Scientist: The target is the translation repressor RelE from Mesorhizobium, and the binder is a nanobody.

Target sequence: MTWRVEFTPRAEKDIERLSTKDQRRILEFLNQRVSAHPNPRALAKRLTGTKEEAWRFRVGDHRIITQFQDSRLVVLVVEVGNRREVYR

Starting nanobody: QVQLVETGGGLVQPGGSLRLSCTASGFMFSLYYMYWVRQAPGKGLEWLSEINPNGSSTSYADSVKGRFTISRDNAKNTLYLQMNSLQPDDTAVYFCAKNNPGVPPRDIEFHYWGQGTQVTVSS

Structure prediction before any mutation:
């Protein structure tokens, strides 16, 4: 069972702002580990307090917010951010 | 703005080969599944092939499996289709395409595609 990783326009802009090194690290994790995992939720933490089911992955200093579309076998990346953004 | 530009079409004899290219701009090419489709004269679109973002996984329609090879070079923002053992019923306009996220897997709804490149297989 292989999951497809897709990106919203918001997530694409988030990734575009990152360094090439961070982009590569995040995309390798998503396309290699997450995509091939039989249960990719096991690599993530479910977010609470949201109306839609959402899951967070962590890669280095970044958080990756996703939604799973089980009928399409899609992991939809909705946001990518630095986990320290809130300390500003 | 998204742009996809196909090149490499032409006239070829049966049994011949062609390599199509699709140059992409206006989006992060490396994030997207990419597709080849074709439209023969007087017919609807036929899905041919897909490739995942890093190029590690490919799929083909039965009509072209074993003869066509999809590939990509993310450093050049370019998608390729190597076509071997071409036959007259491969005659069509060939398009590269991408979809927006959330498109159902069974239905190919292409939000962006190029002008296409004509491939004609005739003796």
């Amino acid at each position: 069972m292989t999951w497809r990783v897709e990106f919203t326009p918001r997530a694409e802009k988030d990734i575009e702002r990152l360094s090439t090194k961070d982009q590569r690290r995040i995309l390798e994790f998503l396309n290699q580990r997450v995509s091939a995992h039989p249960n990719p939720r096991a690599l993530a933490k479910r977010l609470t307090g949201t109306k839609e089911e959402a899951w967070r992955f962590r890669v280095g200093d970044h958080r990756i917010i996703t939604q799973f579309q089980d009928s399409r076998l899609v992991v939809l990346v909705v946001e990518v951010g630095n986990r320290r953004e809130v300390y500003r | 703005q998204v742009q996809l530009v196909e090149t490499g079409g032409g006239l070829v004899q049966p049994g011949g080969s062609l390599r199509l290219s699709c140059t992409a701009s206006g989006f992060m090419f490396s994030l997207y599944y990419m597709y080849w489709v074709r439209q023969a004269p007087g017919k609807g679109l036929e899905w041919l092939s897909e490739i995942n973002p890093n190029g590690s996984s490919t799929s083909y329609a039965d009509s072209v499996k074993g003869r066509f090879t999809i590939s990509r070079d993310n450093a050049k923002n370019t998608l390729y289709l190597q076509m071997n053992s071409l036959q007259p019923d491969d005659t069509a306009v060939y398009f590269c395409a991408k979809n927006n996220p959330g498109v159902p897997p069974r239905d190919i709804e292409f939000h962006y595609w190029g002008q296409g490149t004509q491939v004609t297989v005739s003796s």

What is the site like?

Colleague: It spans the target's strand from R4 to F7, neighbouring W3, and helical residues E12, I15, E16, Q23, L27, N31 and R72. Numbering is sequential along each chain, not by an antibody scheme. All structures and binding changes here are predicted, not measured.

Scientist: Should Y to R at position 33 be avoided?

Colleague: Yes, predicted binding drops. In CDR1, Y33 rests against the target's R4, whereas the variant has no reliable pose. Two neighbouring positive charges may repel. The start remains our working design.

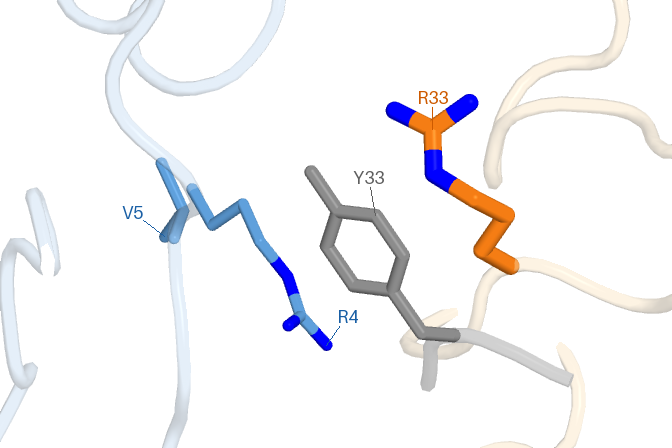
Y to R at position 33, with the old side chain gray, the new one orange, and target residues R4 and V5 blue. In every panel, a dashed line is a polar contact in that particular model; the text follows the consensus of the predictions, so the two can differ.

Scientist: How does V to T at position 103 affect the favourability of binding?

Colleague: It goes up in the prediction, making this the working design. Either CDR3 residue hydrogen-bonds through its backbone to the target's R72, so the contacts don't explain the gain.

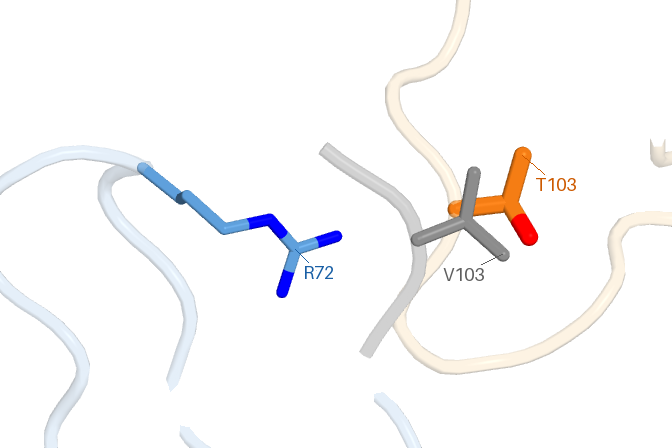
V to T at position 103, with target R72.

Scientist: If we make S to G at position 30, do we lose affinity?

Colleague: No, predicted affinity is about the same. This CDR1 serine only grazes the target's L27, so glycine probably gives up little by losing touch. The binder's G102 gains a backbone hydrogen bond to target R72, but the mutation isn't kept.

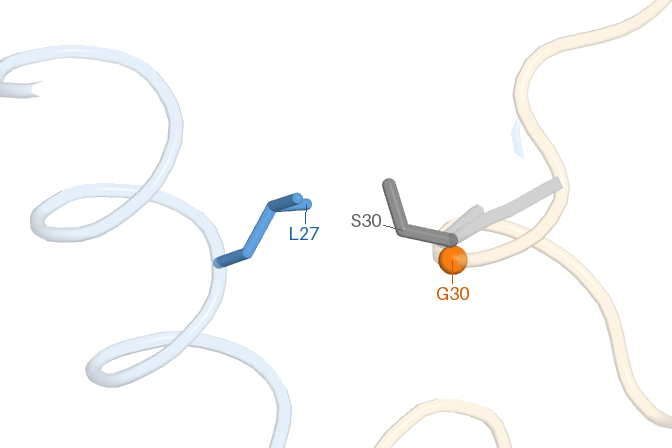
S to G at position 30, with target L27.

Scientist: How does S to G at position 30 together with P to L at position 53 alter the interaction?

Colleague: The modelled interaction is greatly enhanced, and both are kept. G30 only grazes target L27. In CDR2, proline hardly reaches target N31, while leucine nestles against N31 and F7. Since the glycine alone is neutral, leucine probably supplies the gain by covering hydrophobic surface.

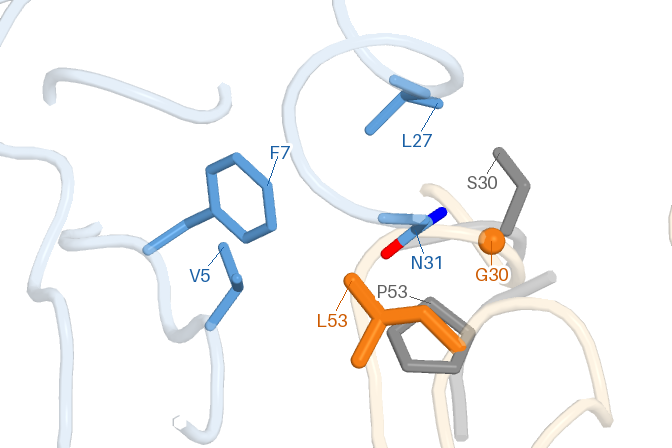
P to L at position 53 and S to G at position 30, with target V5, F7, L27 and N31.

Scientist: Does the binder attach better with F to H at position 27, Y to Q at position 33 and E to F at position 50?

Colleague: No, it is predicted to attach far less well, so none is kept. Previously F27 skims target E12, Y33 lies against target R4, and E50 forms a salt bridge with that arginine. Afterwards the placement is uncertain. Removing two partners of R4 may be responsible, but no mutation is isolated.

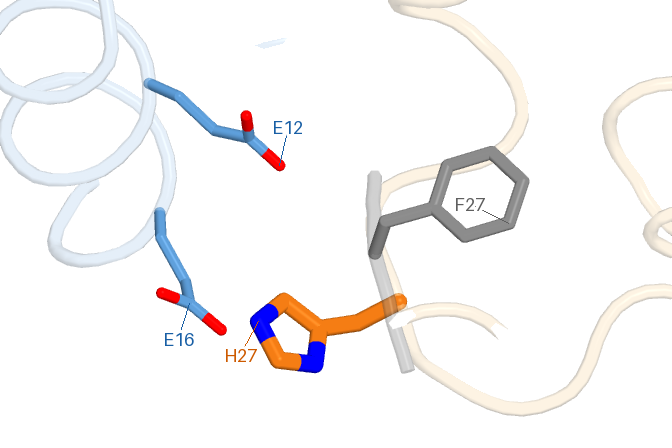
F to H at position 27, overlaid on the earlier design's pose, with target E12 and E16.

Scientist: Should we avoid combining M to L at position 28, G to I at position 30 and N to G at position 54?

Colleague: No, that boosts predicted binding, and all three are kept. L28 preserves methionine's packing against target E12, I15 and E16, and its backbone hydrogen bond to E12. I30 now meets target Q23 and L27, while G54 largely gives up target N31.

Elsewhere, the binder's Y33 gains a hydrogen bond to the target's V5 backbone, N99 gains one to target R4, and P101 settles against target E6, though T103 loses its bond to target R72. Isoleucine's added packing plausibly helps, but this variant cannot apportion credit.

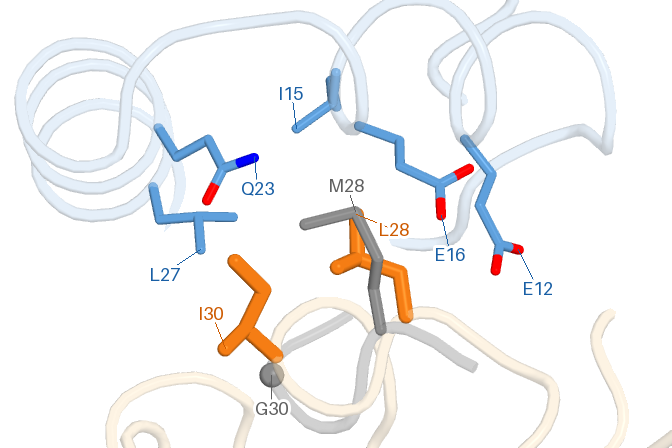
M to L at position 28 and G to I at position 30, with target E12, I15, E16, Q23 and L27.

Scientist: What does I to G at position 30, alone, do to the favourability of binding?

Colleague: It goes down sharply in the prediction, so I30 stays. Without the side chain that meets target Q23 and L27, no dependable pose emerges. That packing appears important here, although the earlier design with M28 and N54 tolerates glycine.

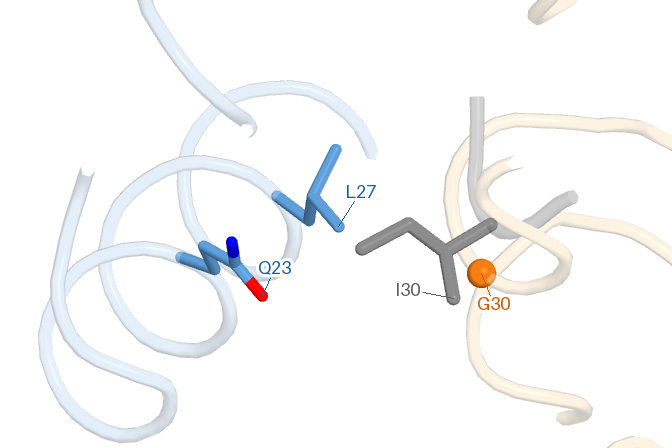
I to G at position 30, with target Q23 and L27.

Scientist: Do we lose affinity with P to V at position 101?

Colleague: Yes, computed affinity falls steeply, so proline stays. It sits against target E6, while the valine variant cannot be placed reliably. Proline's ring may hold CDR3 in a shape that suits the strand.

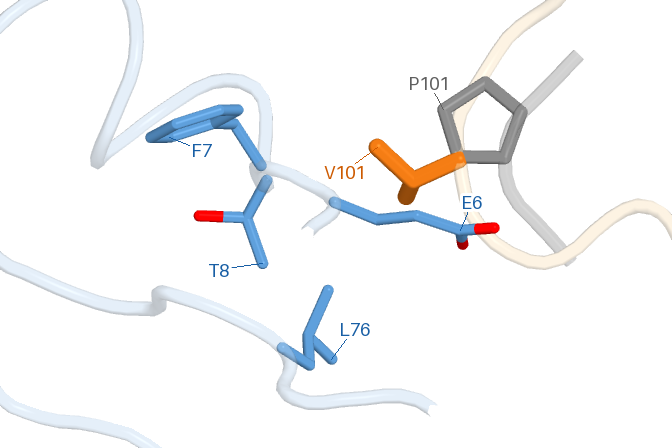
P to V at position 101, with target E6, F7, T8 and L76.

Scientist: State how L to Q at position 31 alters the interaction.

Colleague: The predicted interaction is greatly diminished, and leucine stays. From CDR1, it fits among target F7, E12, I15 and L27; with glutamine, the pose is unresolved. A polar amide probably suits this largely hydrophobic patch poorly.

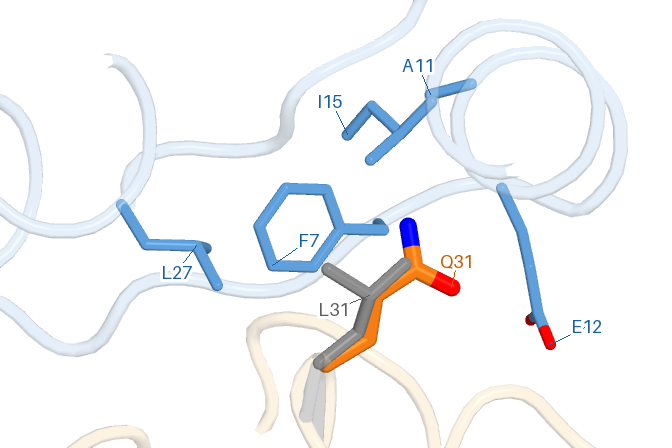
L to Q at position 31, overlaid on the earlier design's pose, with target F7, A11, E12, I15 and L27.

Scientist: After T to F at position 103 and P to Q at position 105, does the binder attach better?

Colleague: No, it is expected to attach less well, and neither is kept. F103 makes a backbone hydrogen bond to target R72, which threonine only brushes. Q105 lies against target R4 as proline does, but the binder's N99 loses its bond to R4. These contacts offer no clear cause.

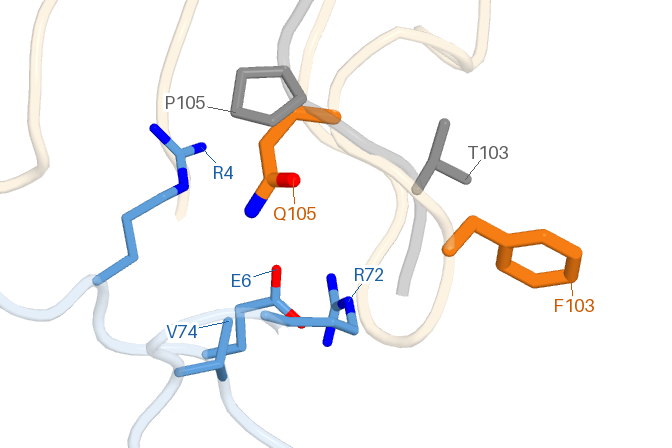
P to Q at position 105 and T to F at position 103, with target R4, E6, R72 and V74.

Scientist: Should we avoid combining I to L at position 30, Y to Q at position 33 and G to T at position 102?

Colleague: Yes, predicted binding drops heavily, so the working design stands. Beforehand, I30 meets target Q23 and L27, Y33 engages target R4 and V5, and G102's backbone bonds to target E6. The variant has no trustworthy pose. Altered branching, a missing ring or a crowded loop could each contribute.

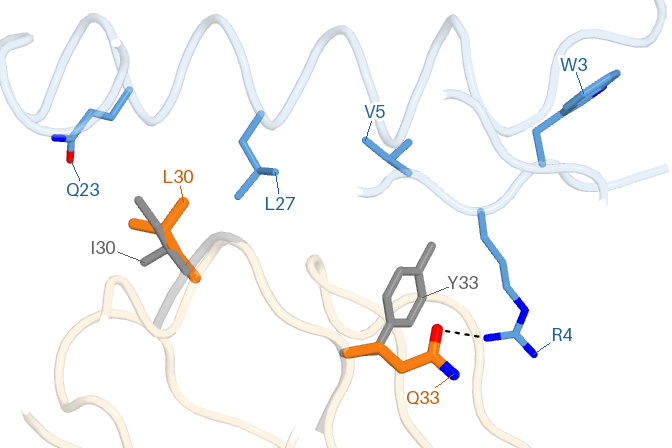
I to L at position 30 and Y to Q at position 33, with target W3, R4, V5, Q23 and L27.

Scientist: How do L to P at position 53 and N to Q at position 99 affect the favourability of binding?

Colleague: It goes far down in the prediction, and neither is kept. L53 covers target V5, F7 and N31, whereas proline scarcely reaches N31. In CDR3, Q99 retains the hydrogen bond to target E6 but loses that to R4. The binder's Y33 also loses its bond to target V5. Lost leucine packing is a likely contributor.

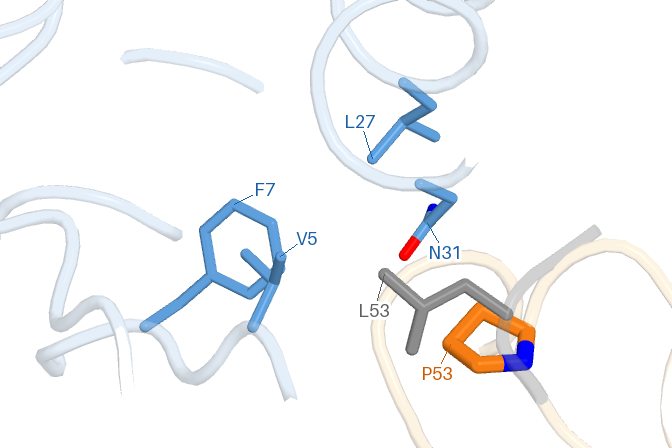
L to P at position 53, with target V5, F7, L27 and N31.

Scientist: If we make F to G at position 110, do we lose affinity?

Colleague: No, we gain predicted affinity, and this becomes the working design. Neither CDR3 residue touches the target consistently, and the binder's N99 loses its bond to target R4. The contacts leave this gain unexplained.

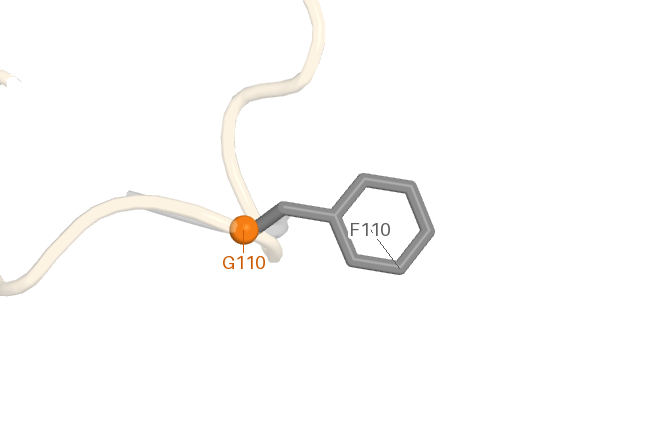
F to G at position 110, with no target residue close enough to draw.

Scientist: How do F to H at position 27 and Y to F at position 35 alter the interaction?

Colleague: The modelled interaction is much diminished, so both CDR1 mutations are dropped. F27 skims target E12, while histidine leans on E16. F35 lacks tyrosine's hydroxyl and loses the hydrogen bond to target R4, although N99 regains one. L28's backbone bond to target E12 and I30's packing against target Q23 also disappear. Either mutation could be responsible.

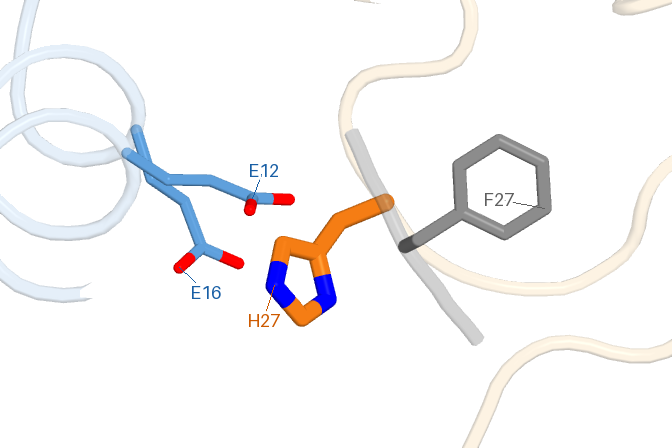
F to H at position 27, with target E12 and E16.

Scientist: Does the binder attach better after I to S at position 30, L to P at position 53 and T to V at position 103?

Colleague: No, predicted attachment is far weaker, and none is kept. S30 only brushes target L27, P53 retains target N31 but not V5 or F7, and Y33 loses its bond to target V5. Position 103 skims target R72 either way. Reduced hydrophobic packing is a plausible cause.

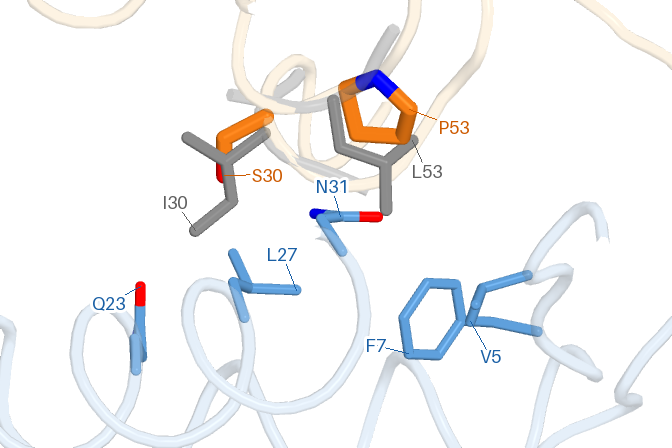
L to P at position 53 and I to S at position 30, with target V5, F7, Q23, L27 and N31.

Scientist: Should we avoid combining I to L at position 30, L to P at position 53 and D to I at position 107?

Colleague: Yes, computed binding drops sharply, so the working design stands. L30 reaches target L27 but not Q23, P53 just grazes target N31, and neither residue at 107 in CDR3 makes lasting contact. Y33 again loses its bond to target V5. That recurring loss casts suspicion on proline, without clearing the other mutations.

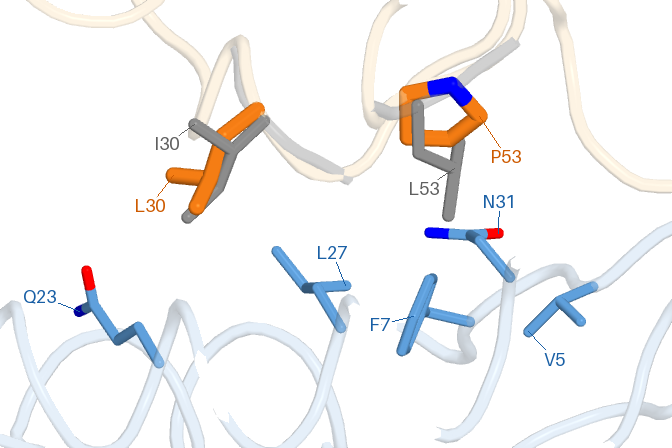
L to P at position 53 and I to L at position 30, with target V5, F7, Q23, L27 and N31.

Scientist: Which design is best overall?

Colleague: The one carrying L28, I30, L53, G54, T103 and G110. It is predicted to bind far better than the start, with a confidently modelled interface.

Final sequence: QVQLVETGGGLVQPGGSLRLSCTASGFLFILYYMYWVRQAPGKGLEWLSEINLGGSSTSYADSVKGRFTISRDNAKNTLYLQMNSLQPDDTAVYFCAKNNPGTPPRDIEGHYWGQGTQVTVSS

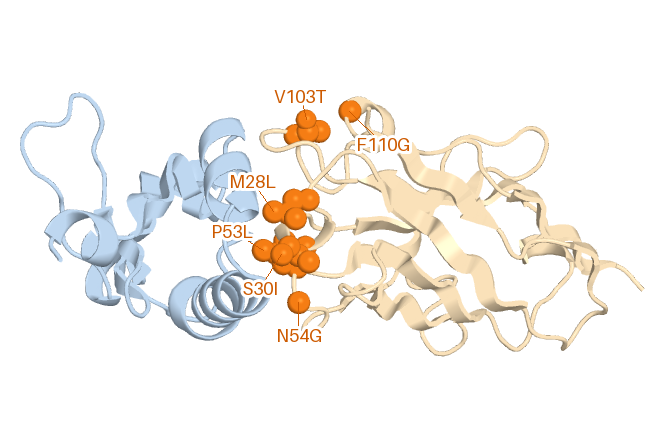
The final complex, with the target pale blue, the binder pale orange, and side chains that differ from the start as orange spheres.

Scientist: What does this target want from a binder?

Colleague: The predictions favour aliphatic side chains over the target's F7 and L27 patch: isoleucine at binder position 30 and leucines at 31 and 53. Alongside, the binder's L28 and Y32 pack against and hydrogen-bond to target E12.

Around target R4, they favour the binder's Y33 ring, Y35 hydroxyl and E50 negative charge, with P105 adding packing. Target E6 is met by the binder's N99, P101 and G102 backbone. The evidence for Y35, E50, N99, G102 and P105 comes only from contacts and combined mutations, while T103 and G110 help for unclear reasons.

The predictions argue against arginine at 33, glutamine at 31, valine at 101, shrinking I30 to glycine, or returning proline to 53.